Editing a nanobody against a calcineurin-like phosphoesterase

The binder covers a mostly helical patch where three phenylalanines and a leucine offer a greasy surface, with acidic side chains around them. The patch belongs to a calcineurin-like phosphoesterase domain-containing protein from Candidatus Woesearchaeota. Every structure here is a model, and every gain or loss in binding is a computed estimate rather than a measurement.

Target sequence: MKLVAFVDLHADGRRLKQLRMLVQREKPSLLLCAGDISVFEQGLGEMLFAINQMGKAVIVHGNHESEERMADLAGFFEDISFVHNGFIVHENVAIVGHGGGGFDTRDRSFERTGKKLHRALAKHKGKSIFIMHAPPYGTALDAIMDGHRGSKSYREFIEKAQPDLAICGHFHEHAGKEDRIGKTRVINPGPRGMVIEL

Starting nanobody (VHH): EVQLVESGGGLVQPGGSLRLSCTASGMFTIILQMGWYRQAPGNQRELAATITNGGRTNYADSVKGRFTISRDKNTVYLQMNSLKPEDTAVYYCHLAALIPGRGLEHYWGQGTQVTVSS

A model of the two together, with the target as the first chain:
Amino acid sequence: MKLVAFVDLHADGRRLKQLRMLVQREKPSLLLCAGDISVFEQGLGEMLFAINQMGKAVIVHGNHESEERMADLAGFFEDISFVHNGFIVHENVAIVGHGGGGFDTRDRSFERTGKKLHRALAKHKGKSIFIMHAPPYGTALDAIMDGHRGSKSYREFIEKAQPDLAICGHFHEHAGKEDRIGKTRVINPGPRGMVIEL
Amino acid sequence: EVQLVESGGGLVQPGGSLRLSCTASGMFTIILQMGWYRQAPGNQRELAATITNGGRTNYADSVKGRFTISRDKNTVYLQMNSLKPEDTAVYYCHLAALIPGRGLEHYWGQGTQVTVSS
Repeated sequence: MKLVAFVDLHADGRRLKQLRMLVQREKPSLLLCAGDISVFEQGLGEMLFAINQMGKAVIVHGNHESEERMADLAGFFEDISFVHNGFIVHENVAIVGHGGGGFDTRDRSFERTGKKLHRALAKHKGKSIFIMHAPPYGTALDAIMDGHRGSKSYREFIEKAQPDLAICGHFHEHAGKEDRIGKTRVINPGPRGMVIEL
Repeated sequence: EVQLVESGGGLVQPGGSLRLSCTASGMFTIILQMGWYRQAPGNQRELAATITNGGRTNYADSVKGRFTISRDKNTVYLQMNSLKPEDTAVYYCHLAALIPGRGLEHYWGQGTQVTVSS
């Protein structure tokens, strides 16, 4: 299954145009977005409309979108699935999402709901993906000058659930980078996007 | 600025048909969804049918198979067949649209009376 992953568009028309060209060339069966589609919700509806015209998408919100606004607007688009605190299956690939964050190393709410999501993934016999916005702690994707600024809560979830792929953004200087947590491939696809065979 | 103009209501016998229409006008970037809600005396306003920009429809269980929603550009239609006395209500056109500089906004028509009575 061919996927295109992206993040951190920030309502930038040139980024959207470049992404549209990639999608037109590669013809993926699914788009995955790790959030920050808008600039503090400015342009969110228009960006979601444009993403929906490119294909079926599974998204989480970033720190530029509230959960409530993203859920409200995404609900108008039949080919967009907002999966914050949720689980979906597309062509035998399980997709779990948790959006927002990027400023705290722990999210106690996620630590509670993550147990339910892990149990759902453990029952799934196919490939699996975790979409987040903030990077997990302790990778090349959260490295800042003198340490790491990612989520310990997300890292612990990945260590337990061992999805095949984890997708994040937020730290723009790490766009295009990849790392691993155990067997899990972890990527920051950036606004240009990454093509993924799963 | 945004206006919704409804028409097509009236009095009809049980088993009859009516077709409602509603046209949206004003300054909007994208229409996300149009639809019909209804309110009988003493009740809360409830969904009857909606249609999204992409053509996905949603119906209340009470009208499935009898009502058909459709859209042509800025105009939404509700074909109501096999009408029952229980369908008697004021029917309100609803619009969800992106408005320049404001984002998502919701608009309602004045309502059109549908009366199903022998």

Numbering runs sequentially along each chain, not by an antibody scheme. On the target, G45, E46, F49, R69, D72, L73, G75 and F76 lie in helices, and F77 and E78 in a loop.

In the binder's CDR1, I30 rests on target F49, L32 on F76 and F77, and Q33 on F76. In CDR2, R56 hydrogen-bonds to the backbone of target G75 and lies against E78. In CDR3, A96 meets target F76, L98 meets G45 and E46, and L104 meets L73 and F76. Every edit is to the binder, and each mutant is built on and compared with the baseline, the best design so far.

Does T29S/L98V/H106R weaken the interaction with the target? No, it is predicted to tighten. In CDR1, T29 only grazed target E46, whereas S29 packs against it and forms a hydrogen bond. In CDR3, the shorter V98 keeps target G45 but no longer packs on E46. R106 trades histidine's faint touch on target F76 for a salt bridge with D72. A hydroxyl and a positive charge both suit acidic partners, though the credit cannot be divided among the edits. All three enter the baseline.

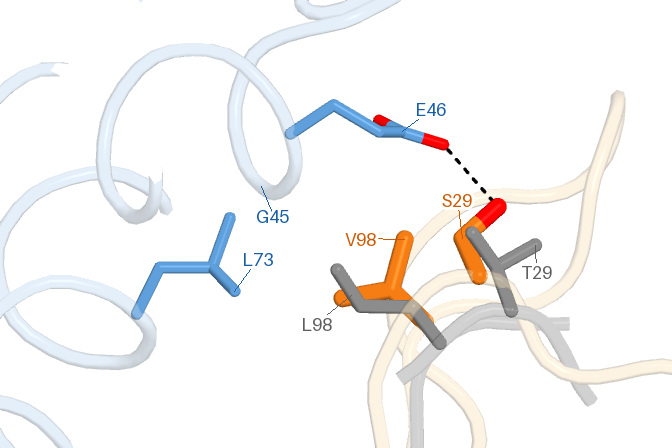
L98V and T29S near target G45, E46 and L73, with old side chains in gray, new ones in orange and target residues in blue. Only one of the repeated predictions is pictured each time, with dashes for its possible hydrogen bonds; the text follows the consensus of the predictions, so the two can differ.

How would G54L/V98S/G103R change the binder's engagement with the target? Predicted engagement weakens sharply, and the binder has no reliable placement. G54 in CDR2 brushed target E78, V98 sat against G45, and G103 in CDR3 made no lasting contact. Replacing two glycines may restrict the loops' shapes, while serine removes a nonpolar contact, but the causes cannot be separated. The baseline stays.

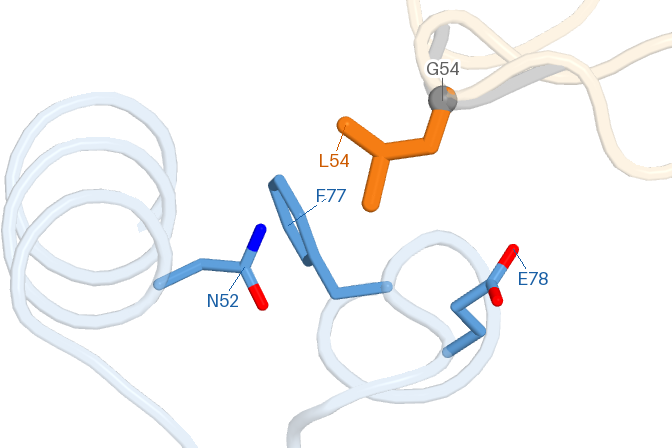
G54L, laid onto the baseline's pose, near target N52, F77 and E78.

Should I expect I30N to boost binding? No, expect a steep decline, with no convincing modelled pose. In the baseline, I30 packs against target E46 and F49. Asparagine is similar in size but polar, so this lone edit suggests that the F49 ring needs a hydrophobic partner here. I30 is retained.

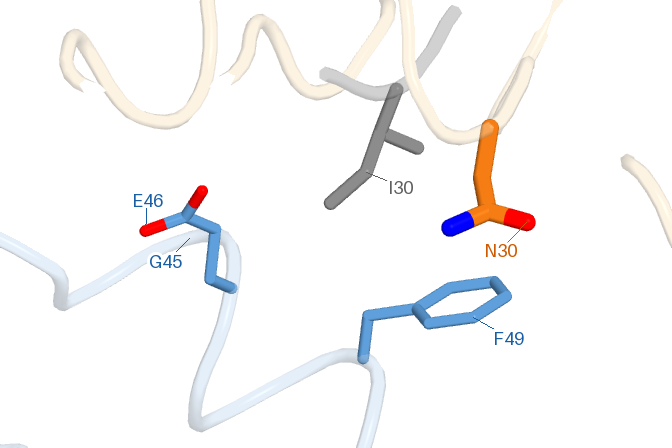
I30N beside target G45, E46 and F49.

Does T52V/R106Y undermine what the baseline already does well? Yes, predicted binding falls badly and the placement becomes uncertain. T52 in CDR2 scarcely reached target F76, while R106 paired with D72. Uncharged tyrosine cannot make that salt bridge, a plausible cause, although valine's missing hydroxyl may also matter. Neither edit is kept.

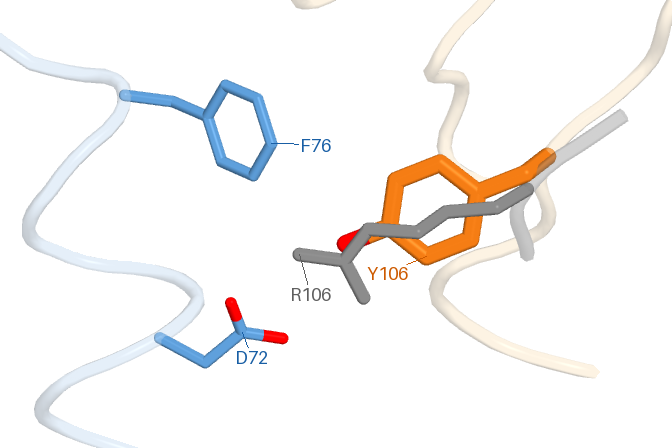
R106Y near target D72 and F76.

Which direction does binding move with S29R/R102L? Far downward in the prediction, which settles on no trustworthy pose. S29 hydrogen-bonded to target E46, and R102 in CDR3 had no steady partner. Arginine might seem a natural match for glutamate, but it may be too long for the space serine fills. An effect of L102 on its loop is also possible. Both are dropped.

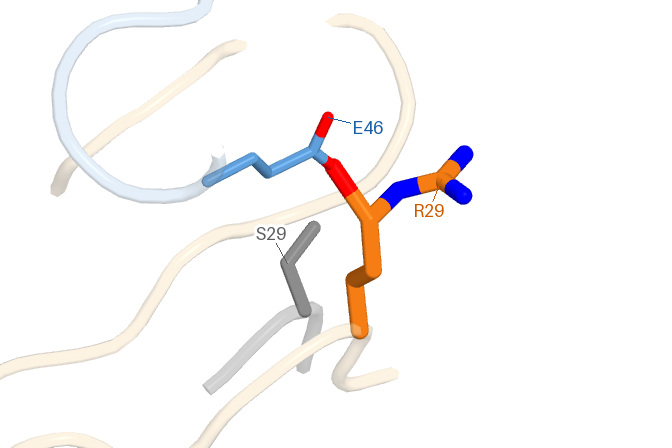
S29R beside target E46.

Does R56F weaken the interaction? Yes, greatly, according to a model that can no longer place the binder with confidence. Phenylalanine has neither arginine's hydrogen-bond donors for the target's G75 backbone nor its positive charge near E78. This baseline seems to depend on that polar anchor, and it keeps R56.

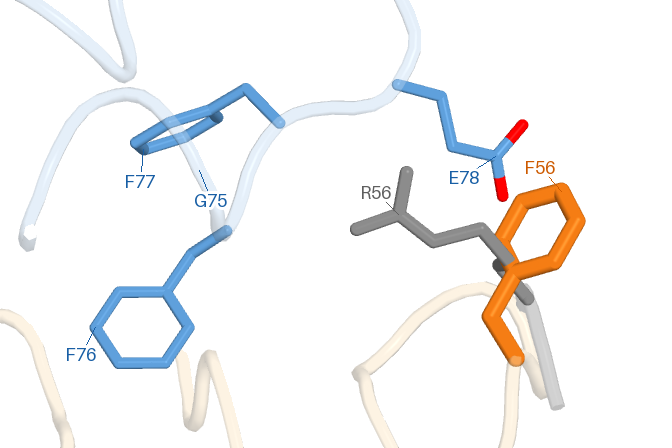
R56F beside target G75, F76, F77 and E78.

How would R56Y/L104F/R106E change engagement? It is predicted to weaken severely, leaving no dependable pose. The edits replace R56 at target G75 and E78, enlarge L104 where it fits against D72, L73 and F76, and turn D72's positive partner negative. Charge repulsion and crowding are both reasonable suspects. The baseline is unchanged.

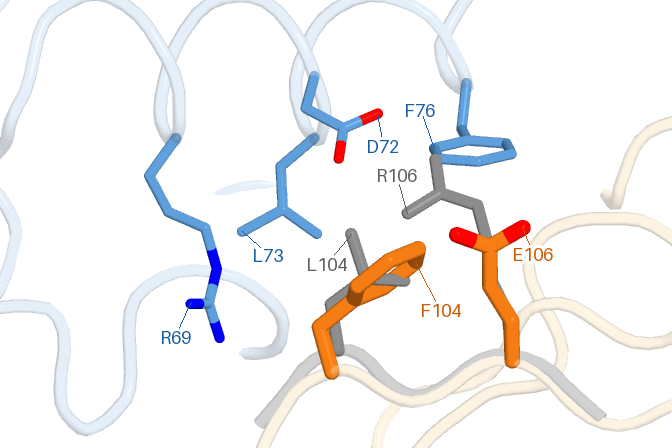
L104F and R106E, laid onto the baseline's pose, near target R69, D72, L73 and F76.

Should I expect S29I/R106Y to boost binding? No, a large decline is predicted, and the pose is unresolved. Isoleucine lacks the hydroxyl that bonded to target E46, and tyrosine lacks the charge that paired with D72. Losing both links to the target's acids probably explains the fall, so the mutant is set aside.

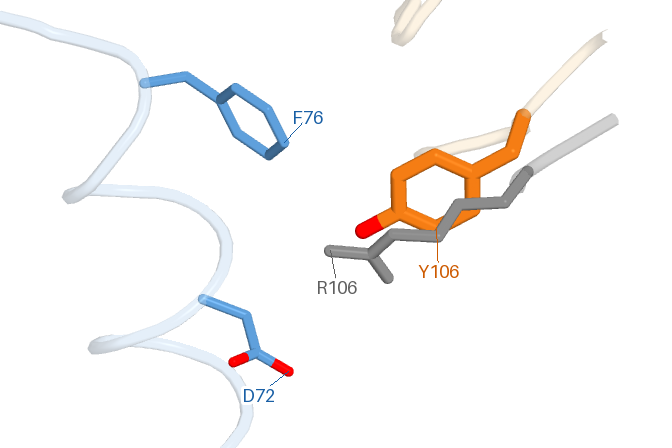
R106Y with target D72 and F76.

Does R56Y alone undermine the baseline? Yes, predicted binding is far poorer. The tyrosine still lies against target E78, but the hydrogen bond to the G75 backbone is gone. Packing alone apparently cannot replace what arginine supplies on this baseline, so R56 stays.

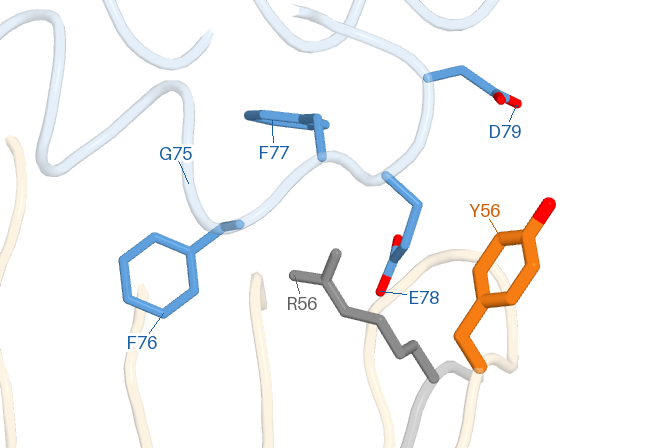
R56Y near target G75, F76, F77, E78 and D79.

Which direction does binding move with T52H/N53L/L104E? Steeply downward in the model, with no credible placement. In CDR2, T52 and N53 made only glancing contact with target F76 and F49, respectively. E104 would put a negative charge beside target D72 and against greasy L73 and F76. That looks the likeliest problem, though it is not tested alone. None of the edits is carried forward.

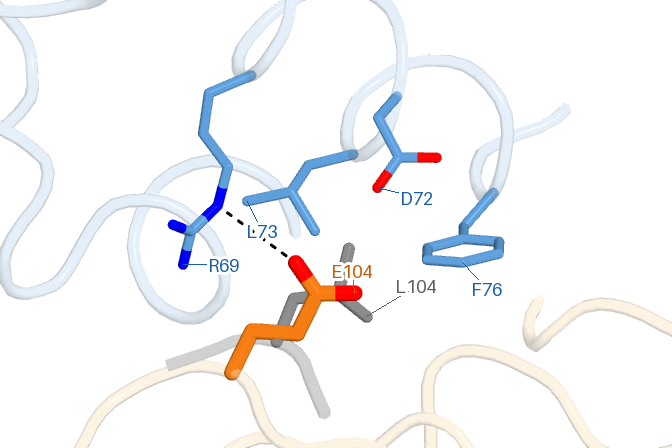
L104E among target R69, D72, L73 and F76.

Does N53V weaken the interaction? No, the predicted interaction tightens. Where asparagine hardly touched target F49, valine packs against both F49 and F77. A compact hydrophobic side chain appears to suit these two rings better than a polar amide does. V53 joins the baseline.

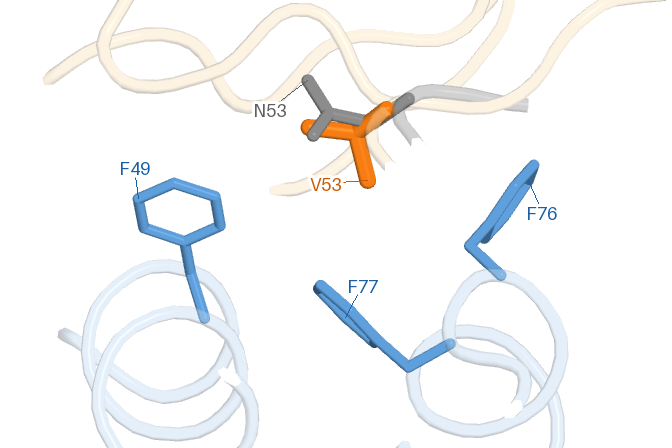
N53V beside target F49, F76 and F77.

How would I30S/V98E/R106Y change engagement? Computed engagement drops heavily, and no firm pose emerges. Serine removes I30's bulk from target E46 and F49, and tyrosine forfeits the D72 salt bridge. V98, now only lightly touching target G45, E46 and L73, becomes an acid near another acid. Any of these could hurt, and the baseline stands.

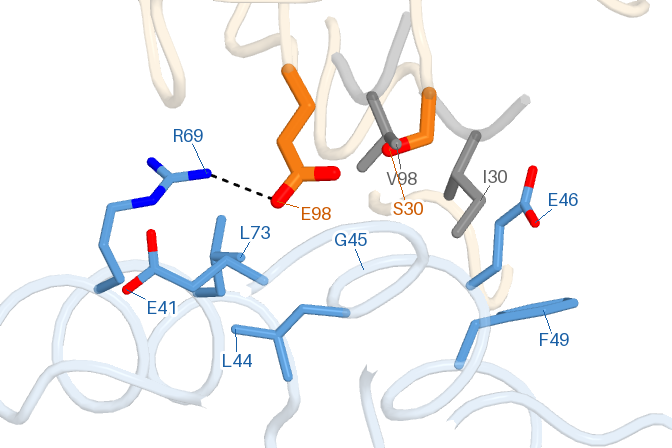
V98E and I30S near target G45, E46, F49 and L73.

Should I expect T52M/L104M to boost binding? No, the prediction is a decline. M52 packs on target F76, where threonine merely skimmed F76 and E78. M104, however, holds only L73, giving up leucine's contacts with D72 and F76. Branched leucine may fill this spot better than flexible methionine, and the gain at 52 may be too small to compensate. Neither edit is adopted.

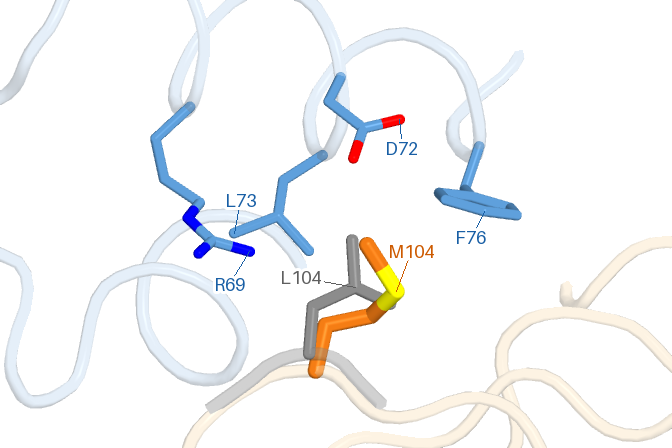
L104M among target R69, D72, L73 and F76.

Does T52R/R56F undermine what the baseline does well? No, it is predicted to build on it. In place of threonine's light contacts, R52 packs on target F76 and forms a salt bridge with E78. F56 loses the G75 hydrogen bond but still lies against E78. R56F did badly alone, so the new arginine plausibly takes over as CDR2's polar anchor, although V53 is also present this time and may help. Both edits enter the baseline.

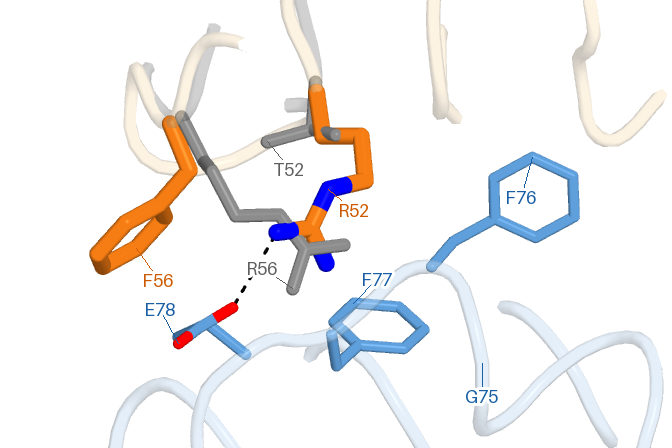
T52R and R56F beside target G75, F76, F77 and E78.

Which direction does binding move with V53H/F56T? Downward, by prediction. H53 meets target F49 and F77 as valine did, and T56 keeps the contact with E78 while adding a hydrogen bond to it. Elsewhere, R52 gains a hydrogen bond to the target's G75 backbone but loses its E78 salt bridge, and I30 stops packing on E46. The new hydrogen bonds seem not to repay these losses, and the baseline stays.

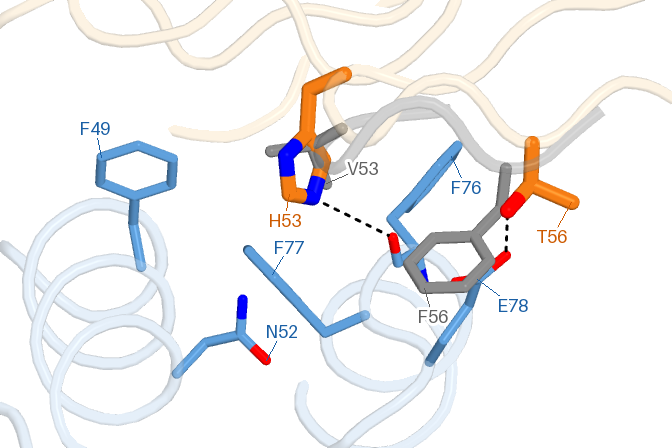
V53H and F56T near target F49, N52, F76, F77 and E78.

The best design overall carries T29S/T52R/N53V/R56F/L98V/H106R. It has a confidently modelled interface and is predicted to bind far better than the starting nanobody.

Final sequence: EVQLVESGGGLVQPGGSLRLSCTASGMFSIILQMGWYRQAPGNQRELAATIRVGGFTNYADSVKGRFTISRDKNTVYLQMNSLKPEDTAVYYCHLAAVIPGRGLERYWGQGTQVTVSS

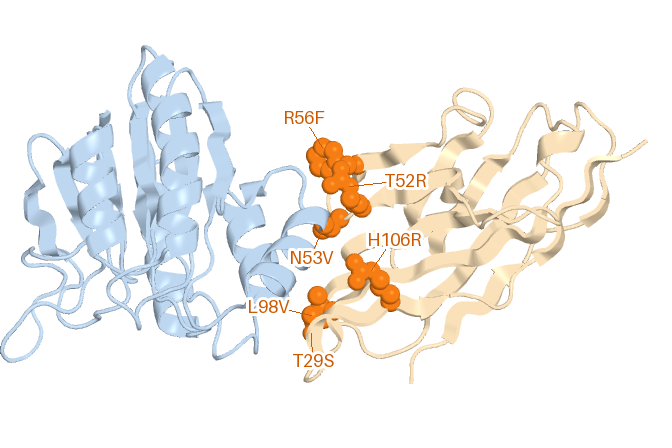
The whole final complex, with the target in pale blue, the binder in pale orange and side chains that differ from the start as orange spheres.

So what does this target want? The predictions favor hydrophobic cover for its aromatic center: binder I30 and V53 on F49, L32 and V53 on F77, and L104 on L73 and F76. Binder L32, Q33 and A96 also meet F76, but none is varied here. V98 supplies a small nonpolar contact at target G45.

Around that center, they favor a partner for each of three target acids: a small hydroxyl at binder position 29 for E46, arginine at 106 for D72, and arginine at 52 for E78, with F56 packed alongside. They argue against a polar residue at 30 and against leaving CDR2 without an arginine near E78. More tentatively, since these edits come only in combinations, they disfavor bulk at 29, replacing L104 or R106, and adding negative charge near the target's acids.